# Reading a minibinder's interface with a clostridial RpiR regulator

The target is an RpiR-family transcriptional regulator from Clostridium, or possibly one domain of it: MKSIFLRLYEAQDIASETEKAVIGYLLKNPEDVMNLNVRELADKTFSSPSTIIRMCQRVGFEGYKDFRQTMIYEIASKNNKRDNEIEDVSQYDSISEIIKKVTYKNIASLEETMNLVDDETLEKCVEIIDNAKNICLYGIGASLCVARDAYLKFLRLNKQCTINDDLHSQLLQAKNMNSNDVGIVISYSGYTVEMIECMRIMKENNVPLIAITRNTPSIVAKLGDYVLYIPSTEPTFRSAAMVSRMAQLNIIDLLFTALMNREYEKSLKVIRNNSIEKS

The starting design is a 64-residue minibinder: SEEFSEEEREEAREAEDALRQYLERGLFNEGAEYLIEYAEEEFEDFEEVQELAEELEEKVEAAR

Structure prediction before any mutation:
């Protein structure tokens, strides 16, 4: 389930002017919801209870009470996560501490990724990938490694896949894509210039775009037609790169498994035929 | 409060870095326009982002 804050952010695109004012207030003052009923919030935002209820319904809640309870829960969960999070790795850690800290950070990241993934969004992504003439995978640095993992997995399902490891080749591929293809773009920050450049060309060619990026607003998320979110980690977190890579790989495994299950009998036969036999 | 969260500050820094890369690499194209529009809308309260977006916009206009 998407974060309520991201759902509010996205709702601004379709909200009325008065609803935008309520959304803006809540994004800047999220904890005020703890102490405000619908009338008090309406007064603070120079709106009406009916405007607030419509906003809540737009983001998928029955009304303000349901919305408020969910928002309070997410704020409390965020605070408890900070208080109960496994400590980051330290230069002073023993081998035993390193084993525990790294492993538990990855487990926590995978659990958070499970909670971020939207069933409907994943299903749509799988359908687009399944029907695509060519699957074009994009990433740089560590994200290119994740793209390579996806490439190998999709090849086992006898999919037409392309991956390029330099910007010039990536741009050339994007120029030759069309609406029968799919672009899968992996950018943790959501601001990777090379990915923005590839995405602009793919958008010009009406290519469906799937973005894999952190759970915060970003230009890569804005340019994507579908976004599969992974947890956002603090920039000073020593294990952040490991944790983000593991979450990205989990998204790839979700896509691969869902794709395989859609064509179970066909995919199983193809995998057997393409397997490298042990001697 | 109305103070920026650490996450909001990080997002602004990422946007600044992307704008600077566009300027430094001379990428005065439609990608710059997407980034400018995004930065102007999403970071209106961040003076540094707005200044970089304006500079990039001037370069894009000059390149037309």
């Amino acid at each position: 389930m998407k974060s309520i804050f991201l759902r509010l952010y996205e709702a601004q695109d379709i909200a009325s002017e008065t609803e935008k004012a309520v959304i803006g207030y809540l994004l800047k003052n999220p904890e005020d919801v703890m102490n405000l009923n619908v009338r008090e919030l309406a007064d603070k935002t120079f709106s009406s209870p009916s405007t607030i209820i419509r906003m809540c319904q737009r983001v998928g809640f029955e009304g303000y009470k349901d919305f408020r309870q969910t928002m309070i829960y997410e704020i409390a969960s965020k605070n408890n996560k900070r208080d109960n999070e496994i400590e980051d790795v330290s230069q002073y850690d023993s081998i035993s501490e390193i084993i525990k800290k790294v492993t538990y950070k990855n487990i926590a990241s995978l659990e958070e990724t499970m909670n971020l993934v939207d069933d409907e969004t994943l299903e749509k992504c799988v359908e687009i990938i399944d029907n695509a003439k060519n699957i074009c995978l994009y990433g740089i640095g560590a994200s290119l490694c994740v793209a390579r993992d996806a490439y190998l997995k999709f090849l086992r399902l006898n999919k037409q896949c392309t991956i390029n490891d330099d910007l010039h080749s990536q741009l050339l591929q994007a120029k030759n894509m069309n609406s029968n293809d799919v672009g899968i773009v992996i950018s943790y920050s959501g601001y990777t210039v090379e990915m923005i450049e590839c995405m602009r060309i793919m958008k010009e060619n009406n290519v469906p775009l799937i973005a894999i990026t952190r759970n915060t607003p970003s230009i890569v998320a804005k340019l994507g037609d579908y976004v599969l979110y992974i947890p956002s980690t603090e920039p000073t977190f020593r294990s952040a790169a490991m944790v983000s890579r593991m979450a990205q790989l989990n998204i790839i495994d979700l896509l691969f498994t869902a794709l395989m299950n859609r064509e179970y009998e066909k995919s199983l036969k193809v995998i057997r035929n393409n397997s490298i036999e042990k001697s | 409060s109305e103070e920026f969260s650490e996450e909001e500050r990080e997002e602004a820094r990422e946007a600044e870095d992307a704008l600077r890369q566009y300027l430094e690499r001379g990428l005065f194209n439609e990608g710059a326009e997407y980034l400018i529009e995004y930065a102007e809308e999403e970071f209106e309260d961040f003076e540094e982002v707005q200044e970089l977006a304006e500079e990039l916009e001037e370069k894009v206009e000059a390149a037309r």

The site spans a target helix bearing Val193, Glu197, Arg200 and Glu204, the nearby Tyr191, and the stretch from Arg214 to Leu223, with Glu234 and Pro235 to one side. The binder meets it with two helices and their connecting loop. Every structure and outcome here comes from computation, not from an experiment.

## The N-terminus and the start of helix 2

Suppose we introduce Ser1→Thr into the starting design: what happens to binding? Probably little change at all. Neither side chain makes a steady contact with the target, so the extra methyl group has nothing to act on. Ser1 stays.

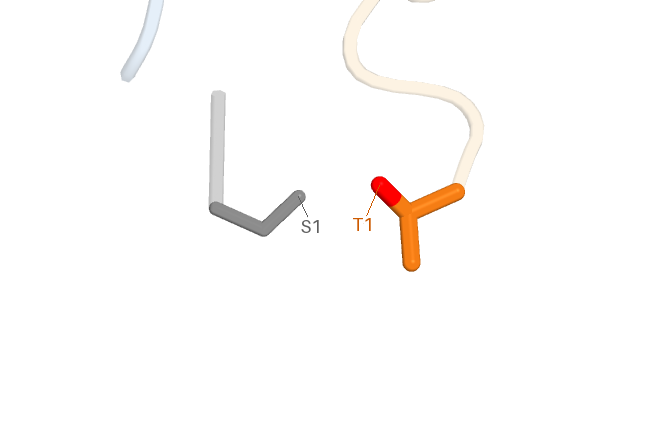
Ser1→Thr, with no target residue close enough to draw; in close-ups the old side chain is gray, the new one orange and target residues blue. Throughout, dashed lines are the polar contacts of just the one model drawn; only those that persist from model to model count as bonds in the text.

So if we introduce Glu30→Gln, does binding go down? No, it is predicted to go up. The glutamate, in helix 2, sits close to the target's Glu204, another negative charge. Glutamine is similar in size but neutral, and only grazes Glu204 and Arg200. The gain therefore seems to come from relieving repulsion. This mutant becomes the running best.

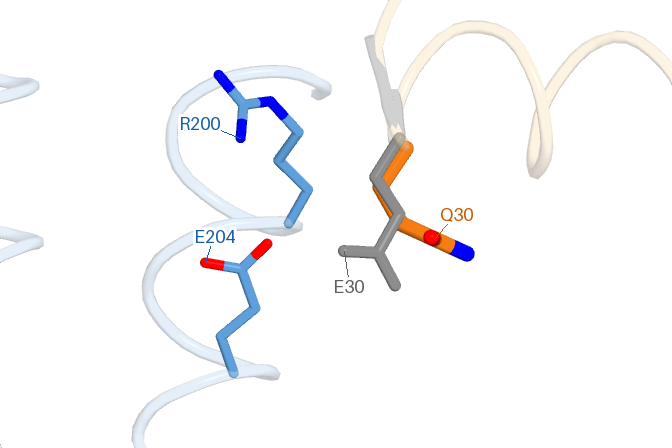
Glu30→Gln beside target Arg200 and Glu204.

Which binds more strongly, a Gln30→Met mutant or the running best? The running best, by prediction. Methionine rests against the target's Glu204, which glutamine only brushes, but a greasy side chain is presumably a poor companion for a carboxylate. Removing the charge may pay best when the replacement remains polar. We keep Gln30.

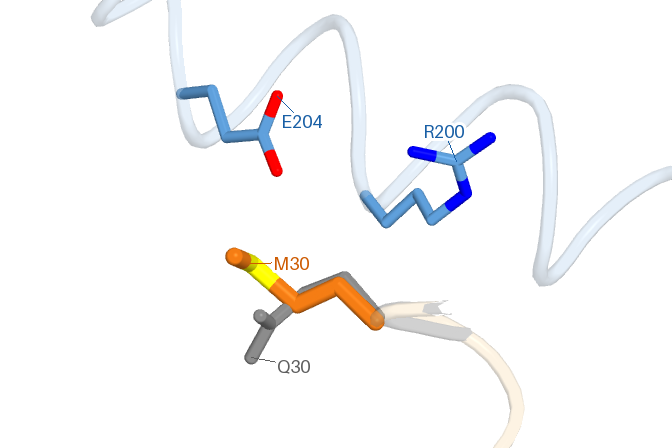
Gln30→Met near target Arg200 and Glu204.

## Around the target's 214–223 stretch

What verdict describes the predicted effect of Tyr38→Phe? Improvement. The tyrosine, in helix 2, lies against target Tyr191, Ser218, Ile219 and Lys222, and hydrogen-bonds to the Ser218 backbone. Phenylalanine gives up that bond, keeps the packing and adds Pro217. Elsewhere, binder Tyr22 now reaches target Ile196, and binder Phe43 reaches Tyr191. The pocket appears to value a snug, nonpolar ring above the hydrogen bond. Phe38 is carried forward.

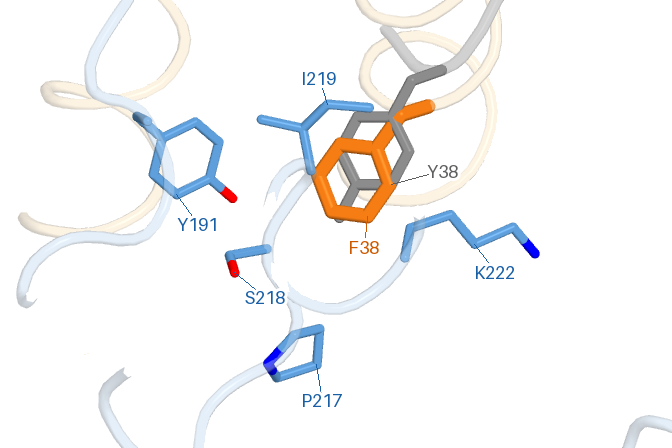
Tyr38→Phe among target Tyr191, Pro217, Ser218, Ile219 and Lys222.

Is binding increased, decreased or unchanged by Glu11→Asn? Increased, according to the prediction. The glutamate, in helix 1, simply leans on target Thr216, whereas asparagine hydrogen-bonds to both Thr216 and Arg214. A short amide, able to donate and accept hydrogen bonds, probably matches these partners better. Binder Glu7 also gains a hydrogen bond to Thr216, although binder Glu41 comes near the like charge of target Asp13. Asn11 joins the running best.

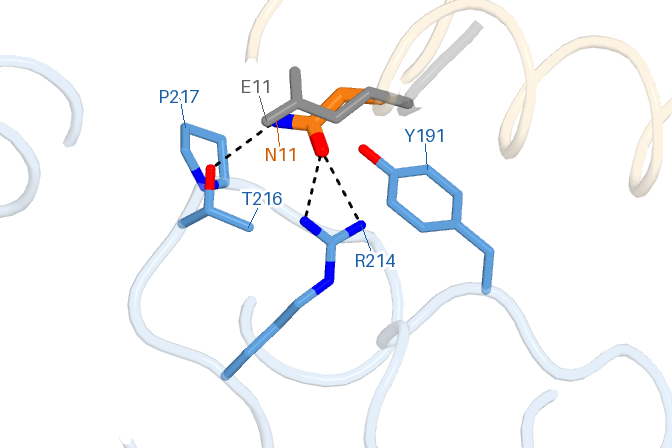
Glu11→Asn with target Tyr191, Arg214, Thr216 and Pro217.

Suppose we now make Phe38→His: what becomes of binding? It would probably weaken sharply. Phenylalanine fills the space among target Tyr191, Pro217, Ser218, Ile219 and Lys222. With histidine, the complex can no longer be modelled with confidence, so there are no new contacts to read. A plausible inference is that the smaller, more polar ring cannot anchor helix 2 as phenylalanine and, less well, tyrosine do. Phe38 remains.

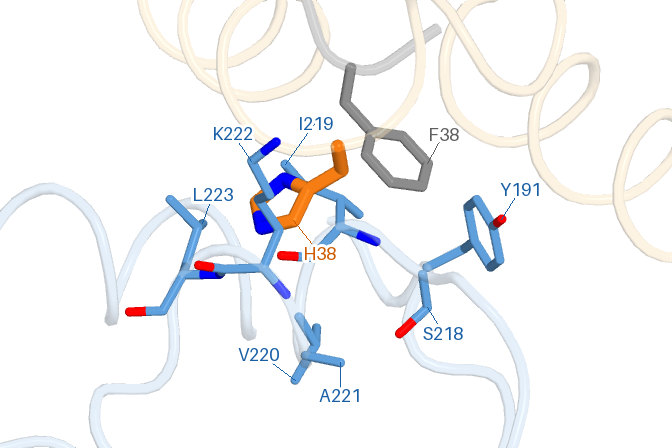
Phe38→His laid onto the earlier pose, with target Tyr191 and Ser218 through Leu223.

## The start of helix 1 and the end of helix 2

If we introduce Glu10→Asp, does binding drop? No, it is expected to hold steady. Despite its shorter reach, aspartate keeps the glutamate's salt bridge with target Arg214 and its packing against Pro235. Binder Glu41 is no longer close to target Asp13, but that brings no evident benefit. The running best keeps Glu10.

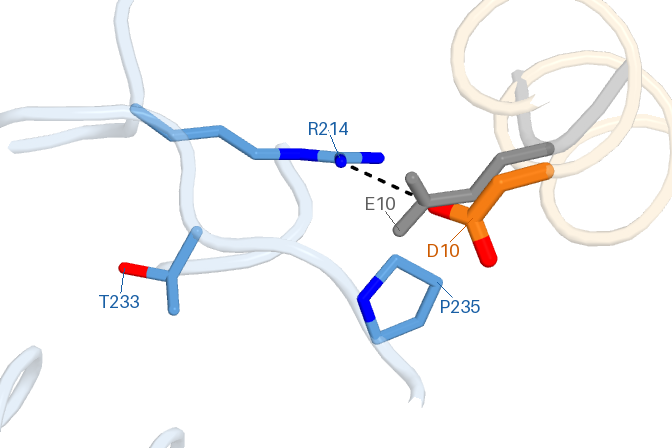
Glu10→Asp near target Arg214, Thr233 and Pro235.

Between a Glu6→His mutant and the running best, which binds more strongly? Neither; their predictions look equivalent. The glutamate, early in helix 1, hardly reaches target Glu234, while histidine hydrogen-bonds to it. A bond on the fringe of an interface may be worth little, since water offers the same partnership. The edit is set aside.

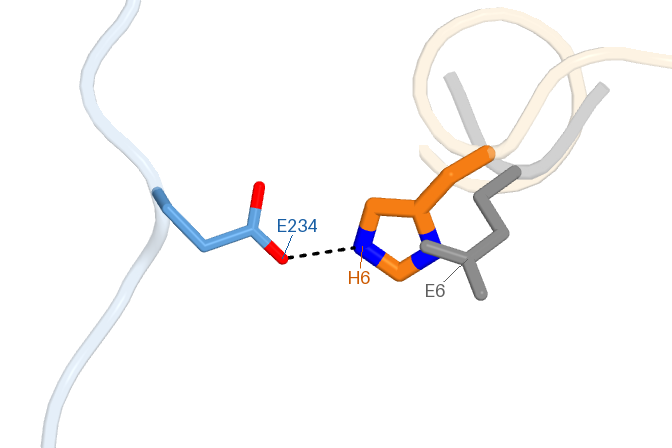
Glu6→His beside target Glu234.

What change in binding is predicted for Glu6→Arg? None. Arginine turns a glancing contact into packing and a salt bridge with target Glu234, and binder Glu7 gains a salt bridge with target Lys78. As with histidine, better-looking contacts earn nothing, which suggests that this edge contributes little. Glu6 stays.

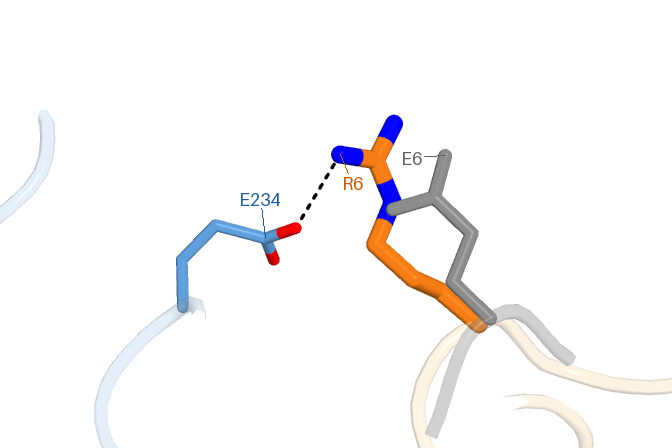
Glu6→Arg beside target Glu234.

Does Glu42→Asn raise binding, lower it or leave it unchanged? It leaves predicted binding about where it is. At the end of helix 2, the glutamate lies against target Tyr9 and Pro217, while the shorter asparagine only skims Pro217. The lost packing seems dispensable, though the mutant also sheds the like-charge contact between binder Glu41 and target Asp13. We retain Glu42.

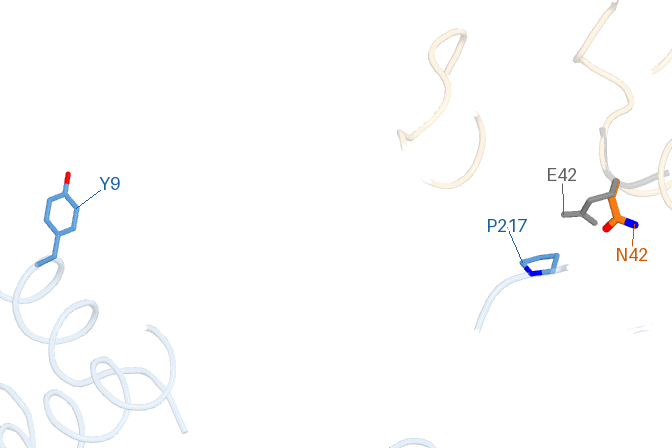
Glu42→Asn near target Tyr9 and Pro217.

Suppose we try Glu10→Gln: how does binding respond? Probably very little. Glutamine still rests on target Pro235 but loses the salt bridge with Arg214. Binder Glu41 and Glu42 also lose their respective contacts with target Asp13 and Tyr9. With both aspartate and glutamine tolerated, the charge at position 10 looks optional. The running best is unchanged.

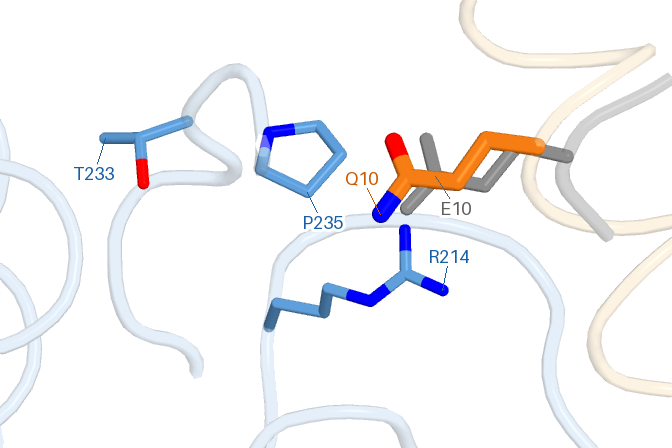
Glu10→Gln near target Arg214, Thr233 and Pro235.

## The connecting loop and the interface edges

So if we introduce Asn29→Arg, does binding go down? Yes, it is predicted to drop steeply. From the binder's loop, asparagine hydrogen-bonds to target Glu197 and lies against Arg200. Arginine might seem a natural partner for Glu197, yet it holds no steady contact. It may be too long for the space, or repelled by Arg200.

The disturbance spreads. Binder Leu27 leaves Glu197, Gln30 settles against Arg200, and Asn11 trades its bond to Thr216 for contacts with Tyr191 and the Pro217 backbone. Asn29 is kept.

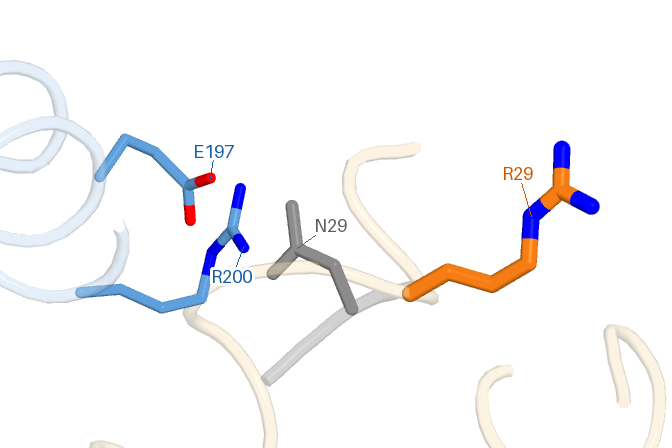
Asn29→Arg near target Glu197 and Arg200.

How does Gln30→Asn rank against the running best? The two appear level in predicted binding. Asparagine hydrogen-bonds to target Arg200 and Glu204 and packs against Arg200, where glutamine scarcely touches either. Both amides do equally well, and glutamate and methionine do worse, so being neutral and polar seems to matter more than the bonds themselves. Gln30 remains.

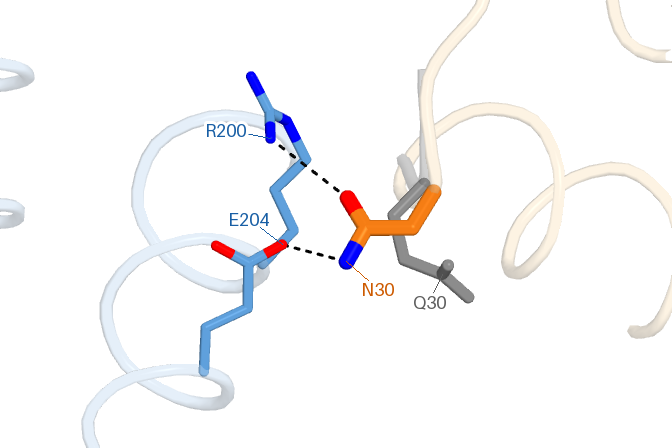
Gln30→Asn beside target Arg200 and Glu204.

What verdict sums up predicted binding after Leu27→Met? Unchanged. In the loop, leucine lies against target Glu197, and the more flexible methionine reaches Val193 as well. Meanwhile, binder Glu41 and Glu42 part from target Asp13 and Tyr9. Either hydrophobic side chain seems adequate here, and Leu27 stays.

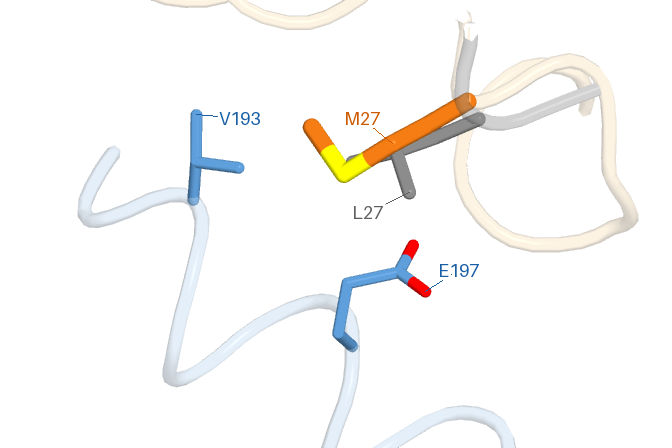
Leu27→Met against target Val193 and Glu197.

Does Glu10→Met increase binding, decrease it or make no difference? It makes no appreciable difference to the prediction. Methionine forfeits the salt bridge with target Arg214 but still lies against Pro235. That packing is common to every residue tried here, although these mutants cannot tell us whether it is needed. Glu10 stays in place.

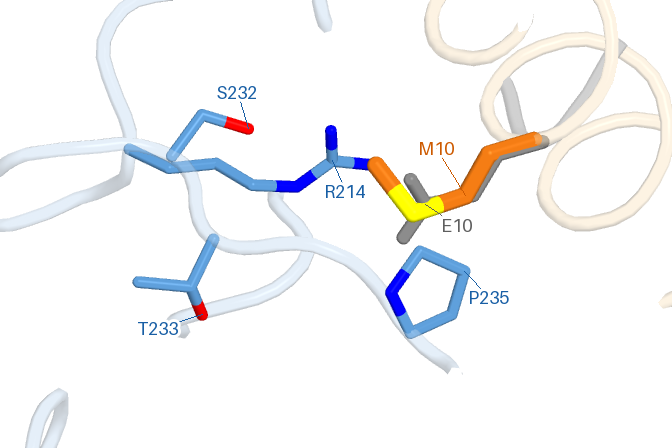
Glu10→Met among target Arg214, Ser232, Thr233 and Pro235.

## The interface as a whole

The best design overall carries Glu30→Gln, Tyr38→Phe and Glu11→Asn: SEEFSEEERENAREAEDALRQYLERGLFNQGAEYLIEFAEEEFEDFEEVQELAEELEEKVEAAR

It is predicted to bind far better than the starting design, and its interface is modelled with confidence.

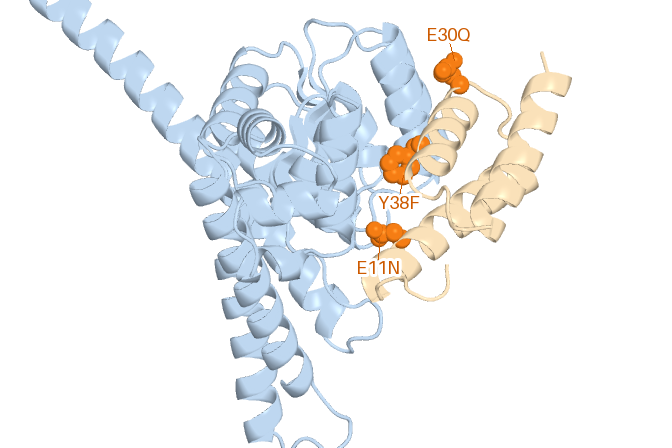
The final complex, with the target pale blue, the binder pale orange and side chains that differ from the start as orange spheres.

What, then, does this target want? The predictions favor a large nonpolar ring at binder position 38, where phenylalanine sits among target Tyr191, Pro217, Ser218, Ile219 and Lys222. They favor asparagine at 29, bonded to target Glu197, asparagine at 11, bonded to Arg214 and Thr216, and a neutral amide at 30, beside Arg200 and Glu204. Binder Tyr22, Arg25 and Tyr34 also line the modelled interface, but their importance is untested.

Positions 1, 6, 10, 27 and 42 tolerate the edits tried, and added contacts at 6 and 27 bring no predicted gain. The choices that the predictions most discourage are histidine at 38 and arginine at 29, with glutamate or methionine at 30 also best avoided.